User: The target is a ubiquitin-like protein from Armillaria, possibly just one domain of it.

Target sequence: MSTVASSSQLSPPPKFETDDDELVSNSDSITLKVLASTGHEKTFKLKSSTSLRKLFHVYAQTTGKDIDTLKFIYEGQRLNPHYTPKMYSMENEDTIDVMLEQIGGMARK

Starting nanobody, numbered sequentially: QVQLVESGGALVQPGGSLRLSCAASGFISNINLLRWYRQAPGKEREWVAGMEVEVGILSYEDSVKGRFTISRDDARNTVYLQMNSLKPEDTAVYYCNVESTDEYWGQGTQVTVSS

Backbone model:
Amino acid sequence: MSTVASSSQLSPPPKFETDDDELVSNSDSITLKVLASTGHEKTFKLKSSTSLRKLFHVYAQTTGKDIDTLKFIYEGQRLNPHYTPKMYSMENEDTIDVMLEQIGGMARK
Amino acid sequence: QVQLVESGGALVQPGGSLRLSCAASGFISNINLLRWYRQAPGKEREWVAGMEVEVGILSYEDSVKGRFTISRDDARNTVYLQMNSLKPEDTAVYYCNVESTDEYWGQGTQVTVSS
């Protein structure tokens, strides 16, 4: 017991992965449906803390549409892309409606 | 250059399960999307499931939601498609697709669901 190697072996390897992800992710995950006016529906699973802008981007990429032409509605409200599902208190299996943004309505001059 | 190789396709009975795997022969940088497609006889290839890599958004075609799960291992070497409760309508050649700076396709693996 004459060695005090304890001080020379203190190289703290940050080891925290730990796990956790499974259970916590499970409670943070939410499944949402995005329903187009055509009746087509796509289901997305994401963390409830993820920005809605990212969800909209993934939807546009998946459907081959230009995100600037799309409008996303939840319970009658247009969604703010900077907010998250958690901020809107969304629940599993909730539906977001997507429709074309009316751009360039040439009805008037 | 880098090739994607799918495996795990087989003949199974309705209600059965299969797990498809997709491995790349080399490194692919800057992956944005990991996707599975399928093509049934006489039909056009259709998207089935996807994973956006940056934040982990998973997406599924309506006909497979709740039955299929896309995933990958922590080292990002292999992409999986777990297929449960298989139906005859799931019979198709399944293709792995990776979108990065370039787009990569596998050669496909046959899944046949038949009683």

Advisor: All structures and binding effects discussed here are computed predictions, not measurements.

User: What does Leu33→His + Val55→Glu do for the nanobody?

Advisor: The modelled interface improves, and this becomes the incumbent. In CDR1, Leu33 rests against target Gln61, whereas histidine hydrogen-bonds to it. In CDR2, Glu55 keeps valine's contact with target Lys54 and adds target Thr50. The pose shifts, and binder Ile57 loses target Phe44. Polar side chains plausibly suit these polar neighbours, though neither mutation can be credited alone.

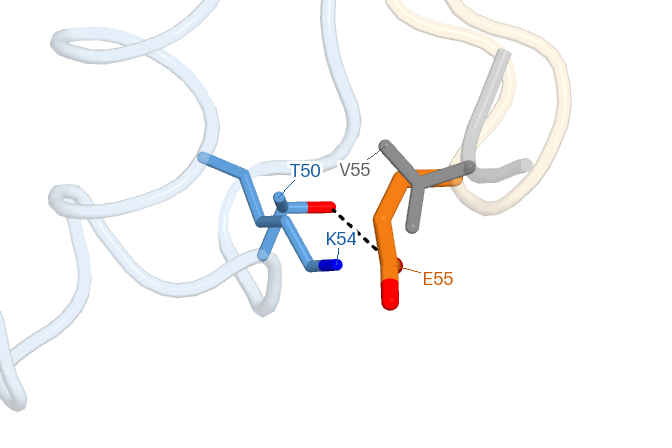
Val55→Glu beside target Thr50 and Lys54, with the old side chain gray, the new one orange and target residues blue. In every panel, a dashed line is a polar contact in that particular model; the description keeps to bonds found in a majority of the models.

User: What about Ser59→Leu + Glu99→Ala?

Advisor: It ranks far lower. In the incumbent, Ser59 in CDR2 sits against target Phe44, and Glu99 in CDR3 grazes target Gln61. The variant has no reliable placement; leucine may be too bulky for serine's spot.

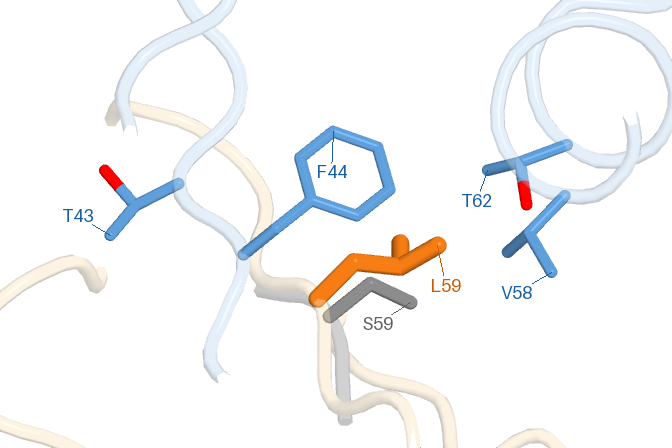
Ser59→Leu near target Thr43, Phe44, Val58 and Thr62.

User: And Leu58→Phe + Glu99→Met?

Advisor: The modelled interface deteriorates sharply. Phe58 in CDR2 keeps the backbone hydrogen bond to target Lys45 but loses leucine's packing there, and Met99 finds no consistent partner. As the pose moves, binder His33 loses its hydrogen bond, and binder Lys65 trades a salt bridge with target Glu41 for one with target Glu93.

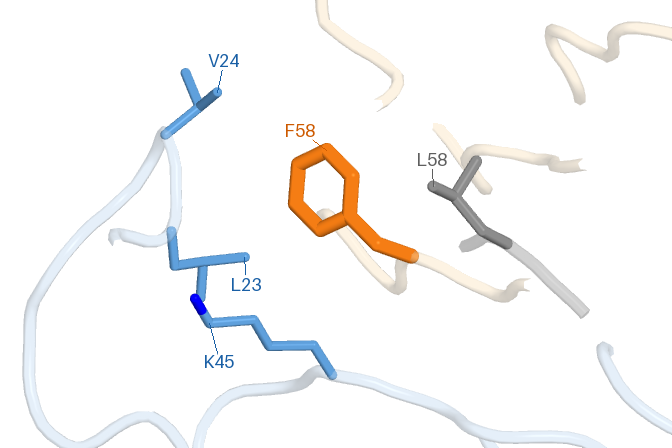
Leu58→Phe near target Leu23, Val24 and Lys45.

User: How does Ser59→Arg + Glu99→Leu fare?

Advisor: It underperforms badly in silico, with no dependable pose. Arginine puts a long, charged side chain where serine meets target Phe44, an aromatic residue, while leucine removes the acid near target Gln61. Either could be responsible.

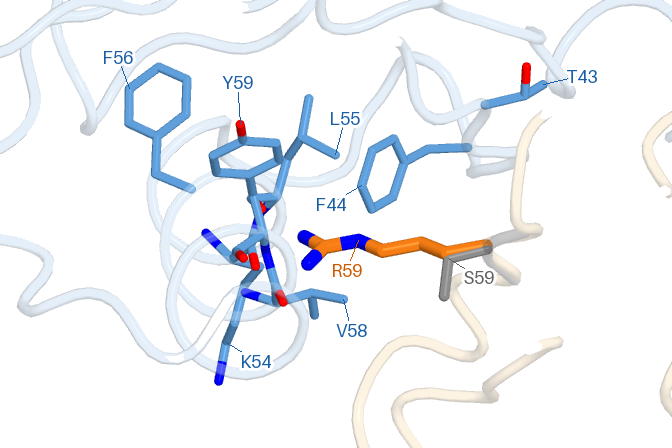
Ser59→Arg overlaid on the incumbent's pose, near target Thr43, Phe44 and Val58.

User: What happens with His33→Ala + Glu55→Pro?

Advisor: The design ranks much lower and cannot be placed with confidence. Alanine cannot make histidine's hydrogen bond to target Gln61. Proline may constrain the loop where glutamate meets target Thr50 and Lys54.

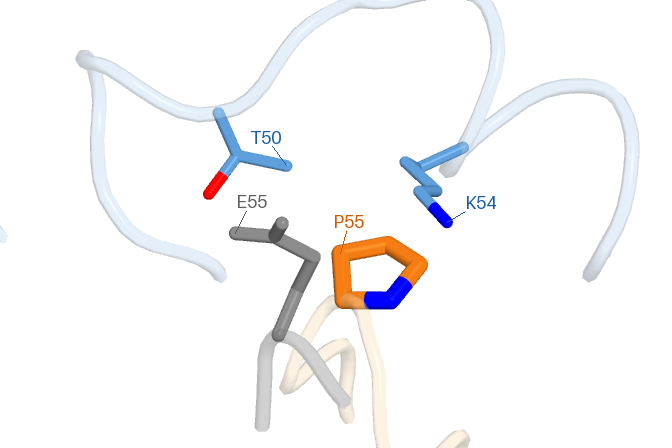
Glu55→Pro overlaid on the incumbent's pose, beside target Thr50 and Lys54.

User: Suppose the step is Ser59→Leu + Glu99→Asp.

Advisor: The modelled interface deteriorates greatly, leaving the pose uncertain. Keeping an acid at 99 does not rescue Leu59. That casts suspicion on bulk beside target Phe44, although aspartate's shorter reach could also matter.

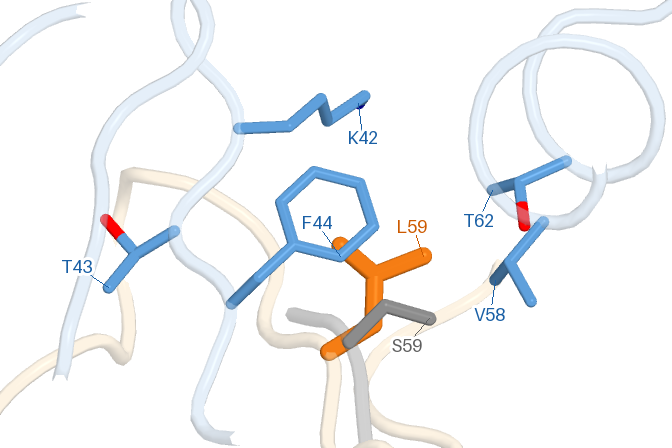
Ser59→Leu near target Lys42, Thr43 and Phe44.

User: What of Leu58→Pro + Ser59→Lys?

Advisor: This ranks far below the incumbent, and no convincing pose emerges. Proline lacks a backbone NH, so it could disrupt Leu58's pairing with target Lys45 on a strand. Lysine adds length and charge beside target Phe44.

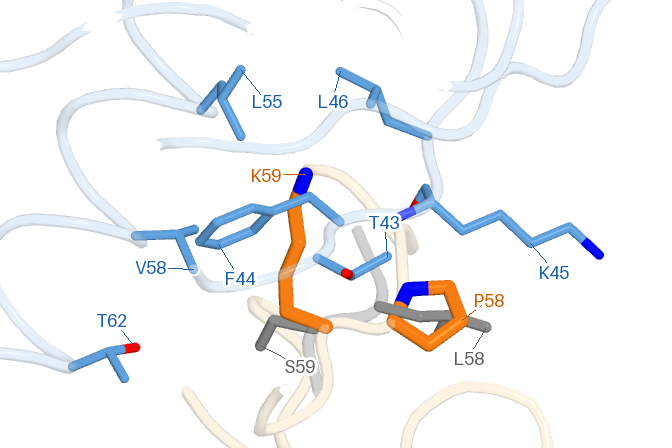
Leu58→Pro + Ser59→Lys overlaid on the incumbent's pose, near target Phe44 and Lys45.

User: And Leu58→Tyr + Ser59→Asn?

Advisor: In silico it underperforms heavily, without a settled placement. Both side chains grow, which may disturb the binder's fit along target Phe44 and Lys45.

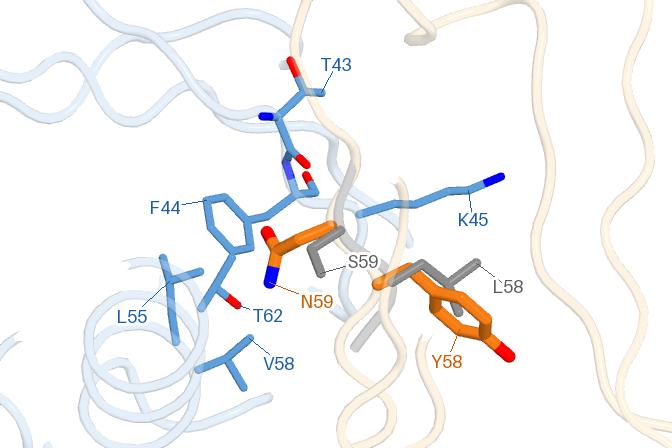
Leu58→Tyr + Ser59→Asn overlaid on the incumbent's pose, near target Thr43, Phe44 and Lys45.

User: How about Arg35→Tyr + Ile57→Met?

Advisor: It outperforms the incumbent in silico by a wide margin and replaces it. Arg35 in CDR1 only brushes target Gln61, while tyrosine lies against both Gln61 and Thr62 on the target's helix. Ile57 in CDR2 contacts target Leu46, Lys54 and Val58; methionine keeps these and adds target Phe44 and Leu55. Its flexible chain probably fits this largely hydrophobic patch between strand and helix better, but the two mutations are not tested separately.

The pose shifts too. Binder His33 gives up its hydrogen bond and settles against target His57, binder Glu52 moves from target Val58 to Lys54, and binder Leu58 loses its packing on target Lys45 but keeps the backbone bond.

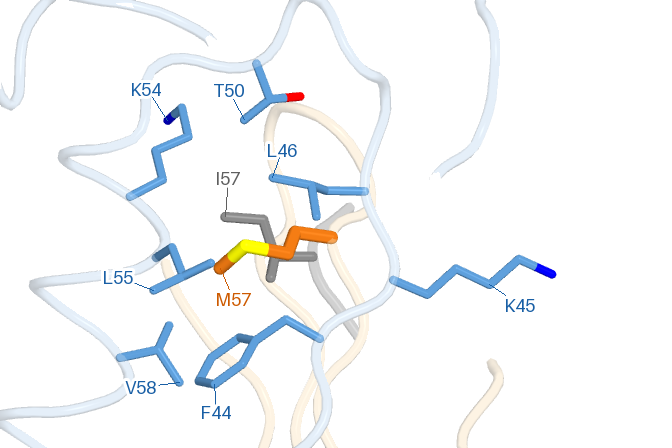
Ile57→Met among target Phe44, Leu46, Lys54, Leu55 and Val58.

User: What does Tyr35→Leu + Leu58→Val give?

Advisor: A much lower rank than the new incumbent, and no trustworthy pose. Leucine may not cover target Gln61 and Thr62 as the ring does. Valine could in principle keep the backbone bond to target Lys45, so the contacts do not explain any cost at 58.

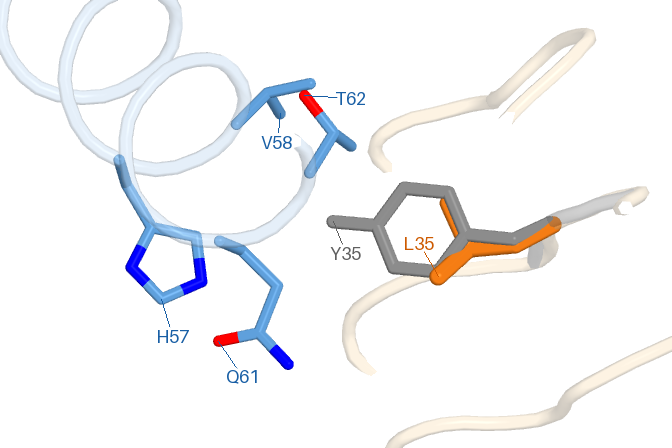
Tyr35→Leu overlaid on the incumbent's pose, near target Gln61 and Thr62.

User: And Glu55→Tyr + Leu58→Trp?

Advisor: The modelled interface deteriorates severely, and the binder's position becomes unclear. In the incumbent, Glu55 hydrogen-bonds to target Thr50 and lies against target Lys54. Tyrosine removes its negative charge, while tryptophan adds bulk beside target Lys45.

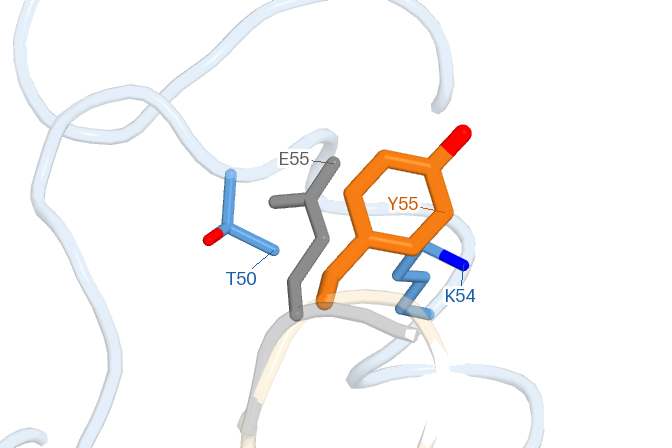
Glu55→Tyr overlaid on the incumbent's pose, beside target Thr50 and Lys54.

User: Where does His33→Val + Tyr35→Lys land?

Advisor: It ranks far lower. Val33 loses histidine's contact with target His57 and only skims target Val58 and Gln61. Lys35 hardly reaches target Gln61, much like the original arginine. The two rings appear to give the helix a broader surface to rest on.

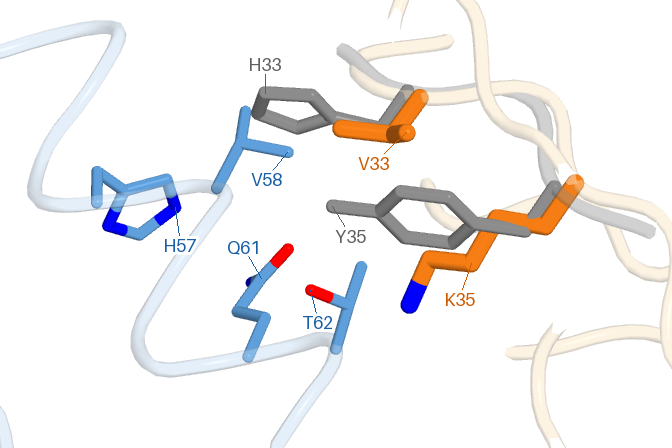
His33→Val + Tyr35→Lys near target His57, Val58, Gln61 and Thr62.

User: What about Tyr35→His + Glu55→Leu?

Advisor: The pair underperforms greatly in silico and yields no reliable pose. Histidine's smaller ring may not span target Gln61 and Thr62, and leucine cannot make glutamate's hydrogen bond to target Thr50.

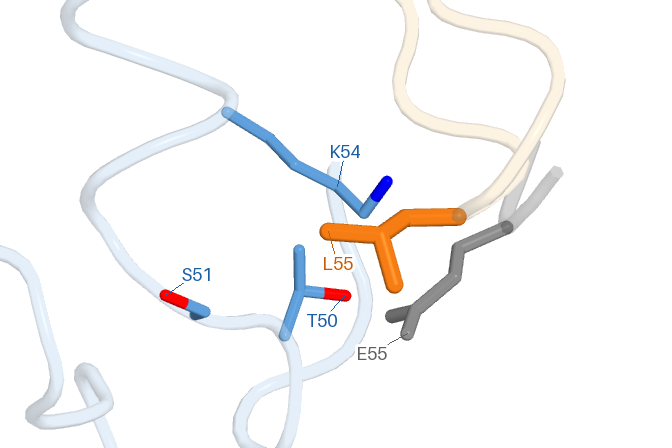
Glu55→Leu overlaid on the incumbent's pose, near target Thr50, Ser51 and Lys54.

User: How does Leu58→Ile + Glu99→Asp compare?

Advisor: Conservative as both mutations are, it ranks much lower, with an uncertain pose. Glu99 hydrogen-bonds to target His57 in the incumbent, and aspartate may fall short. Isoleucine branches nearer the backbone that pairs with target Lys45, but its role is unclear.

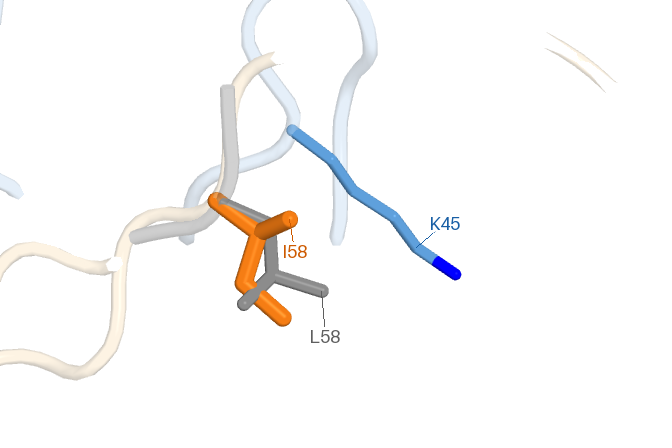
Leu58→Ile overlaid on the incumbent's pose, beside target Lys45.

User: What is the effect of Glu54→Ile + Glu55→Ile?

Advisor: The modelled interface deteriorates drastically, with no credible placement. Isoleucines can form neither Glu54's salt bridge to target Lys54 nor Glu55's hydrogen bond to target Thr50. This stretch of CDR2 probably benefits from its negative charge.

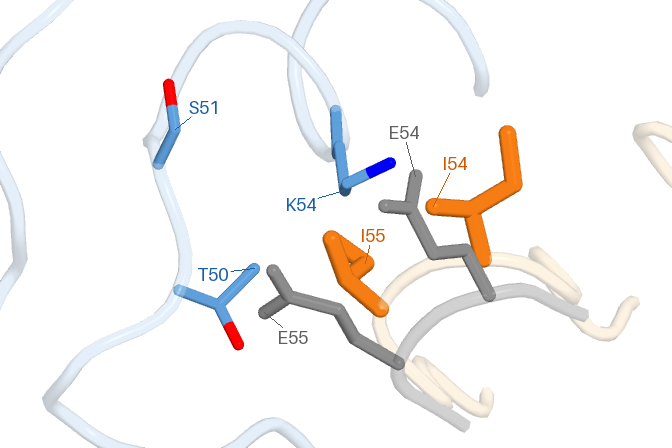
Glu54→Ile + Glu55→Ile overlaid on the incumbent's pose, near target Thr50, Ser51 and Lys54.

User: And Glu52→Asp + Leu58→Val?

Advisor: It underperforms the incumbent in silico by a long way, and its pose is unresolved. Glu52 in CDR2 lies along target Lys54 and forms a salt bridge with it. Aspartate keeps the charge but may lack the reach, though Val58 could equally be the cause.

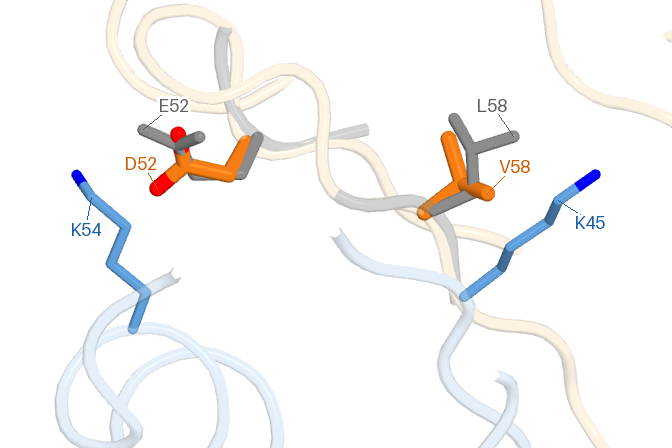
Glu52→Asp + Leu58→Val overlaid on the incumbent's pose, near target Lys45 and Lys54.

User: Which design is best overall?

Advisor: The one carrying Leu33→His + Arg35→Tyr + Val55→Glu + Ile57→Met. It ranks far higher than the start, and its predicted interface is moderately confident.

Final sequence: QVQLVESGGALVQPGGSLRLSCAASGFISNINHLYWYRQAPGKEREWVAGMEVEEGMLSYEDSVKGRFTISRDDARNTVYLQMNSLKPEDTAVYYCNVESTDEYWGQGTQVTVSS

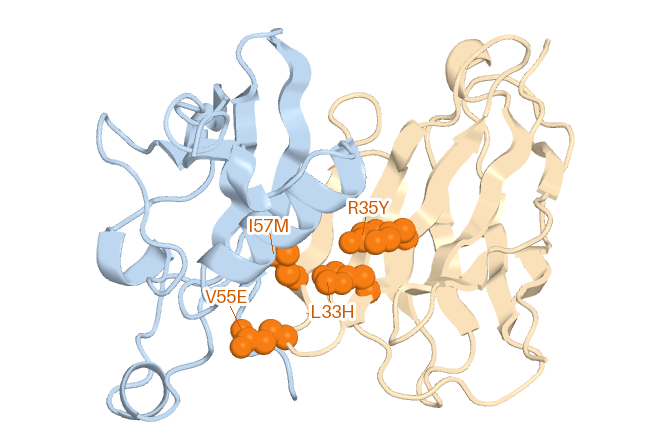
The final complex, with the target pale blue, the binder pale orange and side chains that differ from the start as orange spheres.

User: What does this target want from a binder?

Advisor: The predictions favor a flexible hydrophobic side chain, Met57, in the patch around target Phe44, Leu46, Leu55 and Val58. They favor glutamates at binder 52, 54 and 55 around target Lys54 and Thr50. Along the target's helix, they favor rings, with His33 against target His57 and Tyr35 against target Gln61 and Thr62, plus Glu99 hydrogen-bonding to target His57.

Binder Leu58, Tyr60 and Asp62 make backbone hydrogen bonds to target Lys45, Thr43 and Glu41, respectively, with small Ser59 against target Phe44. The framework also supplies Trp47, against target Lys42 and Thr62, and Glu61, in a salt bridge with target Lys42.

The predictions disfavor enlarging Ser59, replacing Leu58, giving up the rings at 33 and 35, and shortening or removing the glutamates at 52, 54, 55 and 99. Every step pairs two mutations, so these single-position preferences remain inferences.